# Side-chain replacements in a nanobody designed against an NlpC/P60 family protein

Target, an NlpC/P60 family protein from Oceanithermus sp. (possibly a single domain): LTPEAFFARALAPLGRPYGWGGLTPEGPGLDCSRFVQDVFKVFGYRLPRDASAQCAATRAAIAFDAGEPHEARARKLAELDAGPALLCMPGHVMLYLGSVDGDHHAVHAFWAYKRQENGGEVTVPVRRVVVTSLDLGRGTDAGSLLERLTSVNLL

Starting nanobody (VHH, 124 residues): QVQLQESGGGLEQAGDSLRLSCAASGLTYSSGKMGWFRQAPGKEREFVAYILSGFGITYYTNSVKGRFTISRDNAKNTVYLQMNSLKPEDTAVYYCARAEVFIGSDEEEDFDYWGQGTQVTVSS

The predicted pose of the binder on its target:
Amino acid sequence: LTPEAFFARALAPLGRPYGWGGLTPEGPGLDCSRFVQDVFKVFGYRLPRDASAQCAATRAAIAFDAGEPHEARARKLAELDAGPALLCMPGHVMLYLGSVDGDHHAVHAFWAYKRQENGGEVTVPVRRVVVTSLDLGRGTDAGSLLERLTSVNLL
Amino acid sequence: QVQLQESGGGLEQAGDSLRLSCAASGLTYSSGKMGWFRQAPGKEREFVAYILSGFGITYYTNSVKGRFTISRDNAKNTVYLQMNSLKPEDTAVYYCARAEVFIGSDEEEDFDYWGQGTQVTVSS
């Protein structure tokens, strides 16, 4: 498993519909943990079906305290060696793509996020496999994706 | 509140060059997909180019490939469109756009924020 092979497989389903339980009205789709499962299946890894089980079955290389601020989390993540990593949070799992110009990125089958708009928070649907910055959601009640992580796990 | 402001439009002759700028303000973070669209009189707005900040990935519509270059200065939160070898068919209002999530799409529905537009006119 090389970084190039991992990224090629992780980005291949970009734009595909999100489906709860792996289904959409049009047929098979991807939820967050099915997406992860499918990517690593190609490389011979047999990860569990559920996001929490995937994170329990892999090694936490970084664990975050609940109150750790965004900037401290970003510094910890910047020290991670290259390689396939899961980004773990309650109810969601993502694949880490690395840092570029100090911005951390992930690819994931993603339902929706919140952002500040015109003096309030709005929910923005995604419902597809996407690449996002981990800064997404910063300044909202829910916090950024990075602020919501519990751990970064290696296979 | 994210705001995008285009500048640099004007009147040029065919074969000339022009550089458009799009300054972004109100950003919580600098990363994101930035793009350019254009709308000629009587036509629907069409995709021109996008850049995925931080990855250096660019994508162009076929009619501008090799002539236009999109680039970004992250320190200034500014994206540029360098337009070389201009043709009369490049005449349009050019719009800057930003998307918070990246799906490799050139569809305008996938962009969240838009500028007011800047006119580019190319005479023969």
């Amino acid at each position: 498993l090389t970084p190039e092979a991992f990224f090629a497989r992780a980005l291949a389903p970009l734009g595909r519909p999100y489906g709860w339980g792996g289904l959409t009205p049009e047929g098979p789709g991807l939820d967050c943990s099915r997406f992860v499962q499918d990517v690593f299946k190609v490389f011979g890894y047999r990860l569990p079906r559920d996001a929490s089980a995937q994170c329990a079955a892999t090694r936490a290389a970084i664990a975050f305290d609940a109150g750790e601020p965004h900037e401290a989390r970003a510094r910890k993540l910047a020290e991670l060696d290259a390689g396939p990593a899961l980004l773990c949070m309650p109810g969601h799992v993502m694949l880490y793509l690395g840092s570029v110009d100090g911005d951390h990125h992930a690819v994931h089958a993603f339902w929706a996020y919140k952002r500040q708009e015109n003096g309030g928070e709005v929910t923005v649907p995604v419902r597809r496999v996407v690449v996002t910055s981990l800064d997404l959601g910063r300044g909202t009640d829910a916090g950024s994706l990075l602020e919501r992580l519990t751990s970064v796990n290696l296979l | 509140q994210v705001q995008l402001q285009e500048s640099g439009g004007g009147l040029e002759q065919a074969g000339d060059s022009l550089r458009l700028s799009c300054a972004a303000s109100g950003l919580t973070y600098s990363s994101g997909k930035m793009g350019w669209f254009r709308q000629a009189p009587g036509k629907e707005r069409e995709f021109v180019a996008y850049i995925l900040s931080g990855f250096g990935i660019t994508y162009y519509t076929n009619s501008v490939k090799g002539r236009f270059t999109i680039s970004r200065d992250n320190a200034k939160n500014t994206v540029y469109l360098q337009m070389n070898s201009l043709k009369p068919e490049d005449t349009a209002v050019y719009y800057c756009a930003r998307a918070e999530v990246f799906i490799g799409s050139d569809e305008e529905e996938d962009f969240d924020y838009w500028g007011q537009g800047t006119q580019v006119t190319v005479s023969s």

Numbering is sequential along each chain, not by an antibody scheme. In the starting model, the binder's CDR3 lies along the target strand R128–T132 and reaches target Y113 and R115. CDR1 and CDR2 face a neighbouring patch that includes target V100, D103, H105, S133, D135 and L136.

All structures are predicted, and the effect of each replacement is inferred from the modelled interface rather than measured. Each mutant is built on and compared with the current lead, initially the starting nanobody. Replacements always refer to the binder.

## Mutant 1: G54R

G54R, in CDR2, underperforms in silico. The glycine only grazes target V100 and D101, whereas the arginine rests against target V100 and H105 and forms a salt bridge with target D103. Meanwhile, binder S31 loses its backbone hydrogen bond to D103. The new charge pair may not repay the cost of fitting a long side chain here. The lead is unchanged.

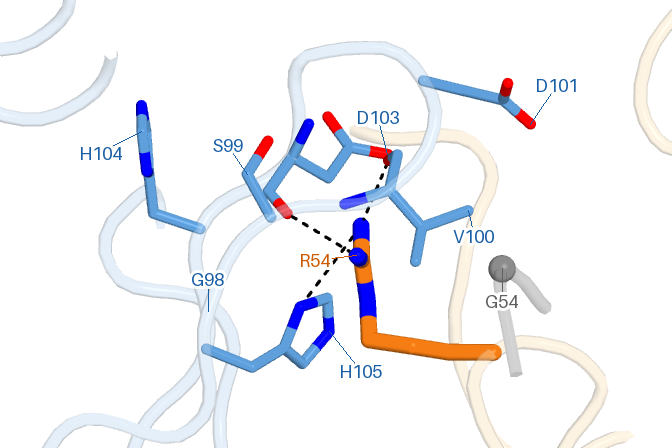
G54R near target V100, D103 and H105, with the old side chain gray, the new one orange and target residues blue. The close-ups each come from a single predicted structure, whose polar contacts are dashed; some don't hold up in repeat predictions, and the text doesn't count them.

## Mutant 2: G54R, F102W

Combining G54R with F102W in CDR3 gives a poorer predicted binder, and neither is kept. This time the arginine hydrogen-bonds to target H105 and the backbone of target L97 and G98, while binder F55 loses contact with target V100. The tryptophan retains phenylalanine's backbone hydrogen bond and packing with target V131 and also reaches target L14. Both arginine mutants disturb an existing contact, which suggests crowding around position 54.

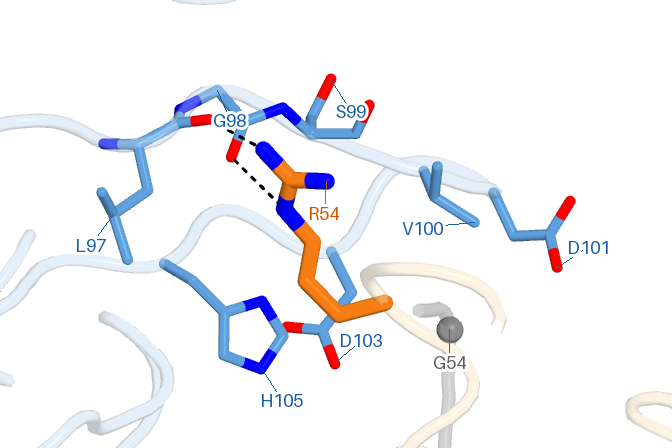
G54R beside target L97, G98, V100 and H105.

## Mutant 3: D110G, Y113V

Predicted affinity falls with the CDR3 replacements D110G and Y113V, so the lead stands. In the lead, binder D110 forms a salt bridge with target R128, and binder Y113 lies against and hydrogen-bonds to target R115. The mutant cannot be docked reliably, leaving its contacts unknown. Removing partners for two target arginines at once is a plausible cause.

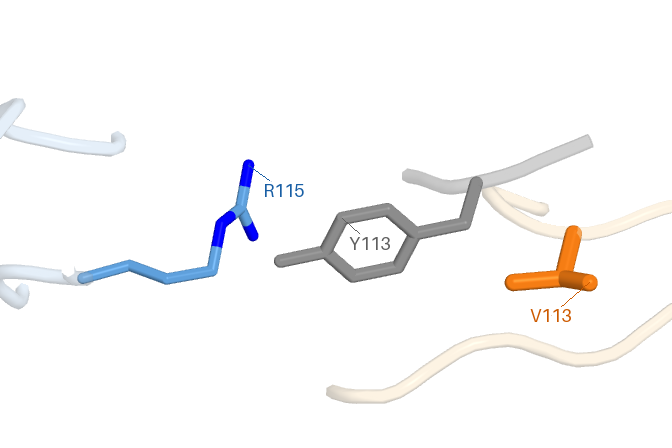
Binder Y113V beside target R115.

## Mutant 4: F55I, F102W

F55I in CDR2, together with F102W, leaves predicted affinity about the same. The smaller isoleucine keeps contact with target H105 but not V100, and the tryptophan again adds target L14 to its contacts with V131. Binder G54 gains a backbone hydrogen bond to target V100, but several contacts disappear, including the salt bridge from binder D110 to target R128. Gains and losses may cancel, and the lead is retained.

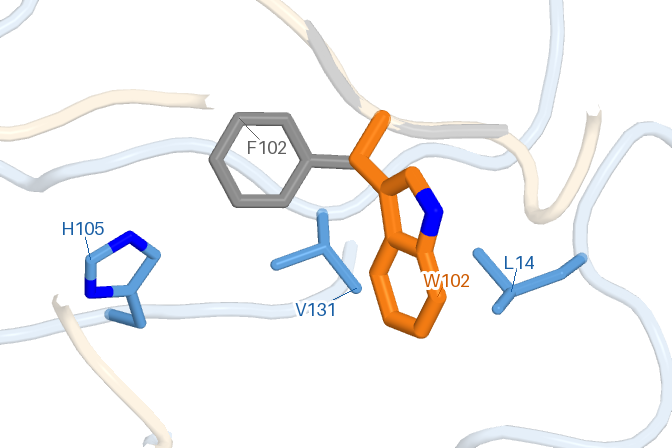
F102W with target L14, H105 and V131.

## Mutant 5: Y29F, V101L

Y29F in CDR1 and V101L in CDR3 are together predicted to destabilize the complex and are not adopted. In the lead, binder Y29 sits against target S133, D135 and L136, and binder V101 nestles among target Y113, V130 and T132. The mutant has no dependable pose. Leucine may fit poorly where the shorter, beta-branched valine sits, but the two effects cannot be separated.

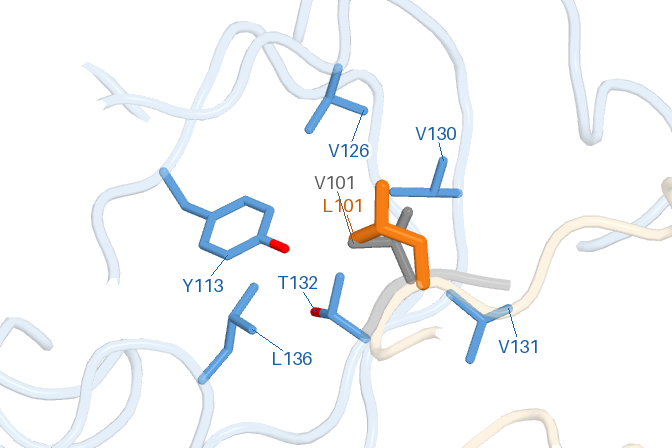
V101L among target Y113, V130 and T132.

## Mutant 6: F102M, I103L

The CDR3 pair F102M and I103L outperforms the lead in silico and replaces it. Methionine preserves the backbone hydrogen bond and packing with target V131, and leucine, like isoleucine, lies against target R128 and V130. Binder S31 loses its packing against target D103. These contacts do not explain the gain, although more adaptable hydrophobic side chains might settle better along the strand.

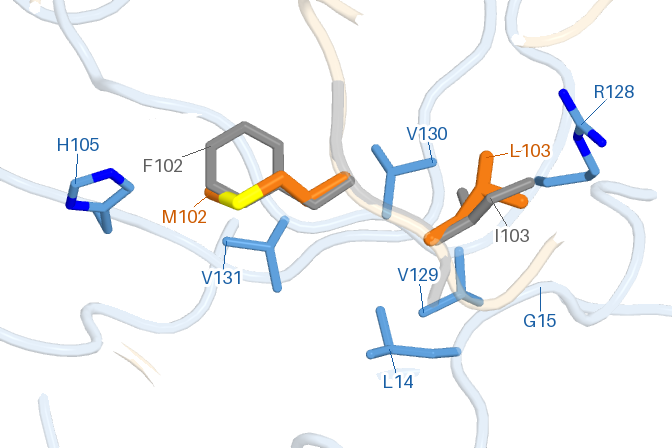
F102M and I103L along target R128, V130 and V131.

## Mutant 7: Y29F, S31L

With Y29F and S31L in CDR1, predicted affinity is essentially unchanged, as is the lead. Tyrosine now contacts only target S133 and D135, and phenylalanine adds L136. Leucine gives up the serine's hydrogen bonds to target D103 and H105 and finds no stable partner. Elsewhere, binder E100 gains a hydrogen bond to target Y113 and a salt bridge with target R115, perhaps offsetting that loss.

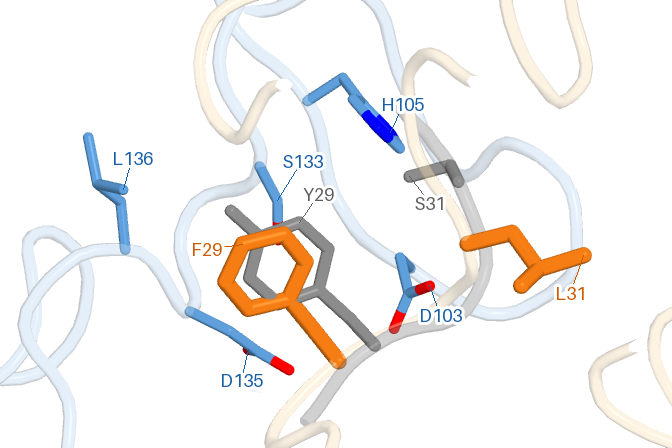
Y29F and S31L near target D103, H105, S133, D135 and L136.

## Mutant 8: S53R, D112Q

S53R in CDR2 with D112Q in CDR3 is a poorer predicted binder and is set aside. The serine only brushes target V100 and D101, and the arginine makes no lasting contact. Glutamine still lies against target R115 but, being neutral, loses the aspartate's salt bridge. Binder framework residue N74 also loses its hydrogen bond to target D101. These losses probably outweigh a new hydrogen bond from binder E100 to target Y113.

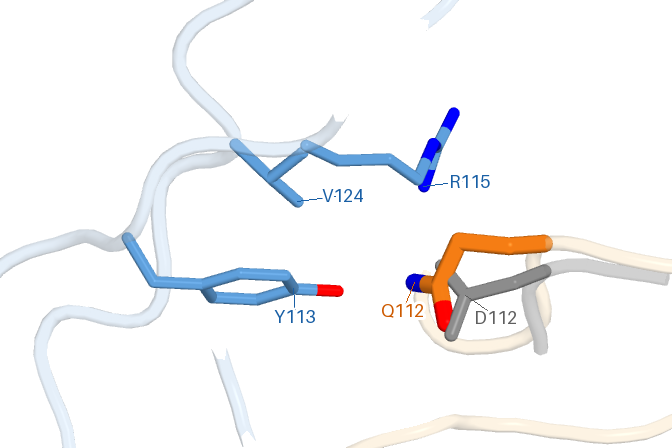
D112Q near target Y113 and R115.

## Mutant 9: V101W

V101W alone lowers predicted affinity, so the CDR3 valine stays. Tryptophan keeps contact with target Y113 and V130 and reaches V126 and R128, but leaves T132. Binder T28 picks up target R138, while binder S31 loses its backbone hydrogen bond to target D103 and binder F55 leaves target L97. Such distant changes suggest that the bulky ring shifts the whole nanobody.

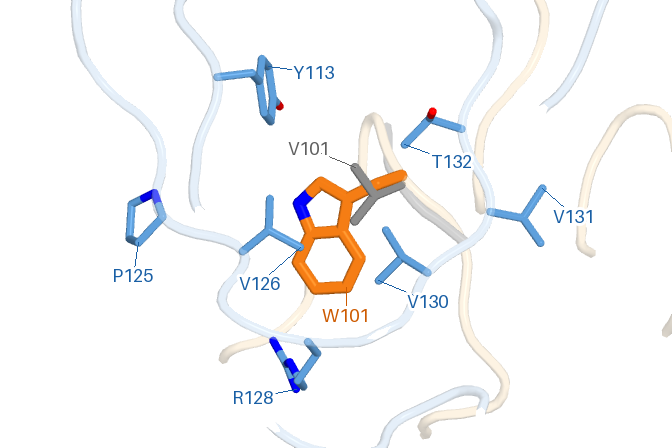
V101W among target Y113, V126, R128, V130 and T132.

## Mutant 10: S31K, L103E

The mutant carrying S31K in CDR1 and L103E in CDR3 underperforms in silico and is dropped. Lysine trades the serine's hydrogen bonds to target D103 and H105 for packing and a salt bridge with D103. Glutamate keeps leucine's contacts with target R128 and V130, touches L14 and forms a salt bridge with R128. One possible explanation is that stripping water from these charges, near hydrophobic side chains, costs more than the salt bridges return.

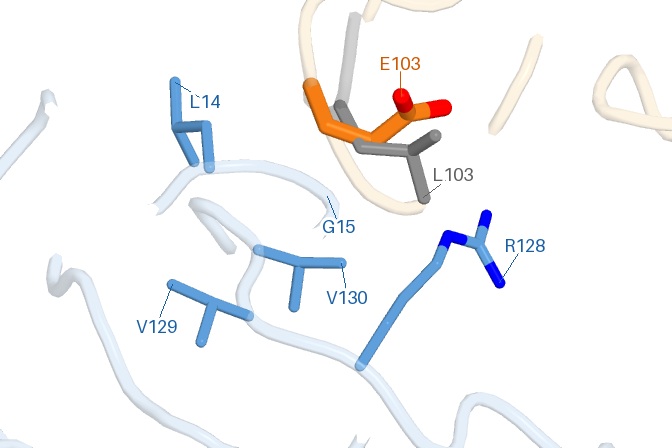
L103E beside target L14, R128 and V130.

## Mutant 11: T28S, Y29V

Predicted affinity falls sharply with T28S and Y29V in CDR1, and the lead holds. Binder T28 only skims target D135 in the lead, while Y29 lies against target S133 and D135. The mutant yields no trustworthy pose. A short, beta-branched valine may leave this surface uncovered or reshape the loop, though T28S could also contribute.

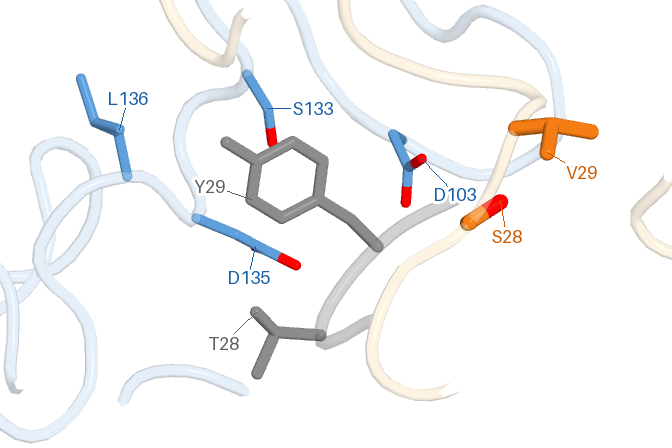
Y29V and T28S, laid onto the earlier design's pose, near target S133, D135 and L136.

## Mutant 12: Y29F, L52F

Y29F with L52F in CDR2 is predicted to stabilize the complex and becomes the current lead. Phenylalanine 29 again adds target L136 to S133 and D135. Phenylalanine 52 rests on target L14, which the leucine scarcely reached. As in mutant 7, binder E100 gains bonds to target Y113 and R115, while binder S31 loses its backbone hydrogen bond to target D103. Better coverage of two target leucines may account for the gain, but neither replacement is tested alone.

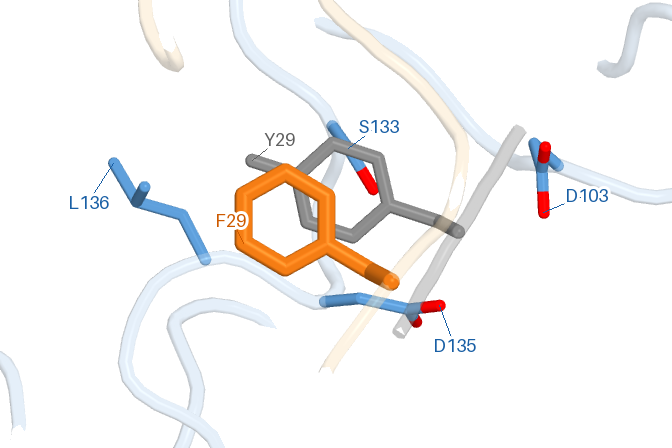
Y29F near target S133, D135 and L136.

## Mutant 13: S30A, D112E

S30A in CDR1 and D112E in CDR3 produce a poorer predicted binder, which is not carried forward. Alanine lacks the hydroxyl with which serine hydrogen-bonds to target D103, although binder S31 regains its backbone bond there. Glutamate keeps the salt bridge with target R115 and adds a hydrogen bond to target Y113, but loses the aspartate's packing against R115. Either the missing hydroxyl or the longer acid could be responsible.

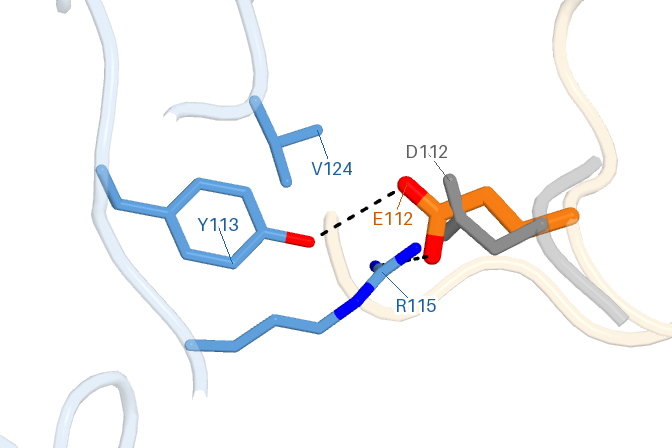
D112E with target Y113 and R115.

## Mutant 14: F29Y, M102A

Reverting F29Y in CDR1 while introducing M102A in CDR3 strongly underperforms in silico, leaving the lead in place. Tyrosine contacts target D135 and L136 but not S133, which binder S31 now hydrogen-bonds, and binder S30 loses its bond to target D103. Alanine retains the backbone hydrogen bond and contact with target V131, but offers far less hydrophobic surface than methionine. Since earlier leads tolerate Y29, the truncation is a reasonable but unproven suspect.

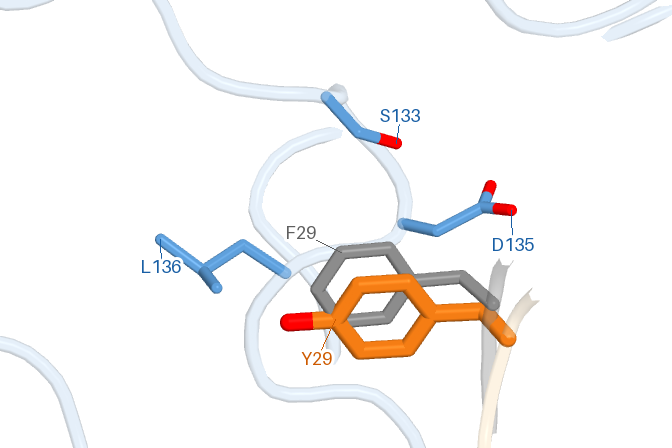
F29Y near target S133, D135 and L136.

## Mutant 15: G104R

Predicted affinity rises markedly with G104R in CDR3, making this mutant the current lead. The glycine has no stable target contact. Arginine extends to hydrogen-bond with the backbone of target L11, in a helix, and lies against target L14. Its hydrocarbon stem and hydrogen-bond-donating tip appear to suit a leucine beside an accessible carbonyl. This single replacement extends the interface at no evident cost to existing contacts.

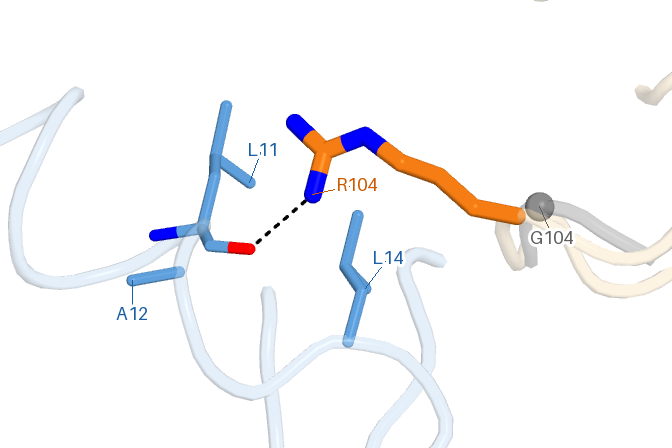
G104R beside target L11, A12 and L14.

## Mutant 16: F29M

F29M in CDR1 performs on a par with the lead in silico and is not adopted. Methionine makes none of phenylalanine's contacts with target S133, D135 and L136. Instead, binder T28 hydrogen-bonds to target D103 and binder S30 settles against target V100 and D103, while binder S31 and E100 lose their hydrogen bonds to target H105 and Y113, respectively. CDR1 seems able to compensate by repositioning.

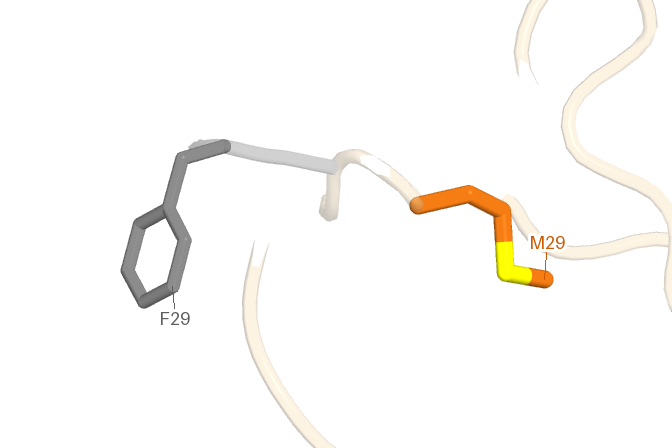
F29M, with the old binder laid onto the new pose and no target residue close enough to be drawn.

## Mutant 17: S31L, D112R

S31L in CDR1 and D112R in CDR3 are predicted to destabilize the complex, so the lead remains. Leucine loses the serine's contacts with target D103 and H105. Arginine forms a salt bridge with target E117, but puts a positive charge beside target R115, where aspartate supplied a negative one. Binder Y113 also loses its hydrogen bond to R115. Repulsion is a likely contributor, since S31L is tolerated in mutant 7, albeit in another background.

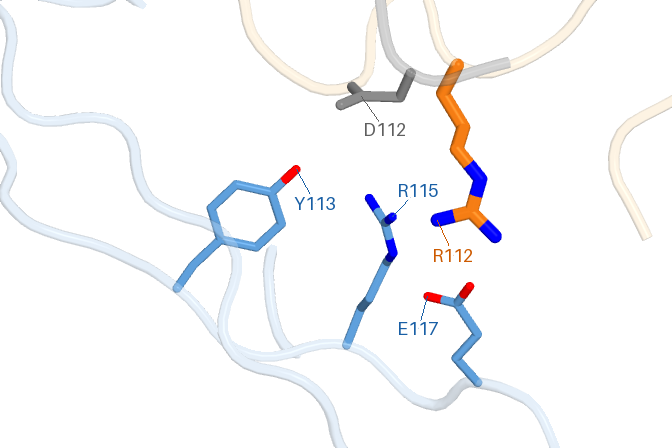
D112R near target Y113, R115 and E117.

## Mutant 18: F29L, S30T

The CDR1 pair F29L and S30T makes no appreciable difference to predicted affinity and is not kept. Leucine abandons the phenylalanine's patch on target S133, D135 and L136. Threonine preserves the serine's hydrogen bond to target D103, rests against D101 and D103, and adds a backbone hydrogen bond to target H105. As in mutant 16, binder S31 and E100 lose hydrogen bonds, and the loop appears to exchange one set of contacts for a comparable one.

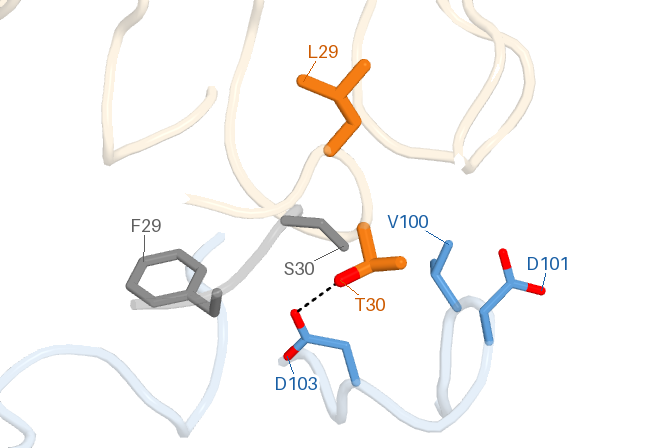
S30T and F29L near target V100, D101 and D103, with the old binder laid onto the new pose.

## Final design

The best design overall is mutant 15, which carries Y29F, L52F, F102M, I103L and G104R. It has a confidently modelled interface and is a far better predicted binder than the starting nanobody.

Final sequence: QVQLQESGGGLEQAGDSLRLSCAASGLTFSSGKMGWFRQAPGKEREFVAYIFSGFGITYYTNSVKGRFTISRDNAKNTVYLQMNSLKPEDTAVYYCARAEVMLRSDEEEDFDYWGQGTQVTVSS

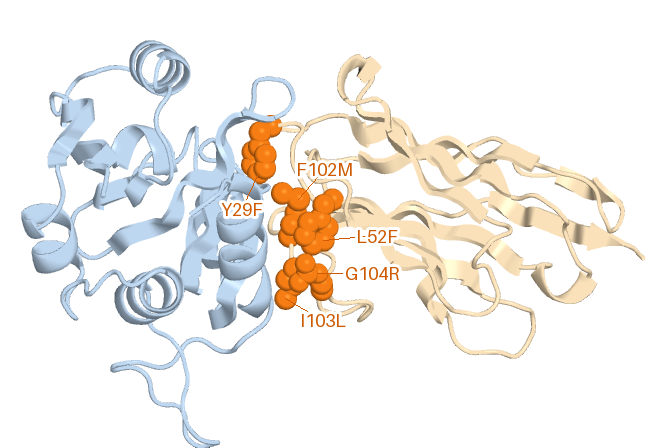
The whole final complex, with the target pale blue, the binder pale orange and side chains that differ from the start as orange spheres.

## What the predictions favor

The core of the modelled interface is CDR3 against target R128–T132. The predictions favor a compact valine at binder position 101, methionine at 102 with its backbone bonded to target V131, and leucine at 103. Arginine at 104, reaching target L11 and L14, gives the only gain traceable to one replacement. F52 and F55 in CDR2 add aromatic cover over target L14, L97, V100 and H105.

Around this core, the favored design meets the target's arginines with acids: binder E100 and D112 at R115, supported by binder Y113, and binder D110 at R128. In CDR1, it places small hydroxyl-bearing residues near target D103 and H105. Phenylalanine suits position 29, although methionine performs comparably in the final background.

The predictions argue against arginine at binder position 54 and tryptophan at 101. With less certainty, because these come in pairs, they also disfavor valine at 29, alanine at 102, glutamate at 103 and replacing D112. A new salt bridge is no assurance of higher predicted affinity, particularly when it displaces existing contacts.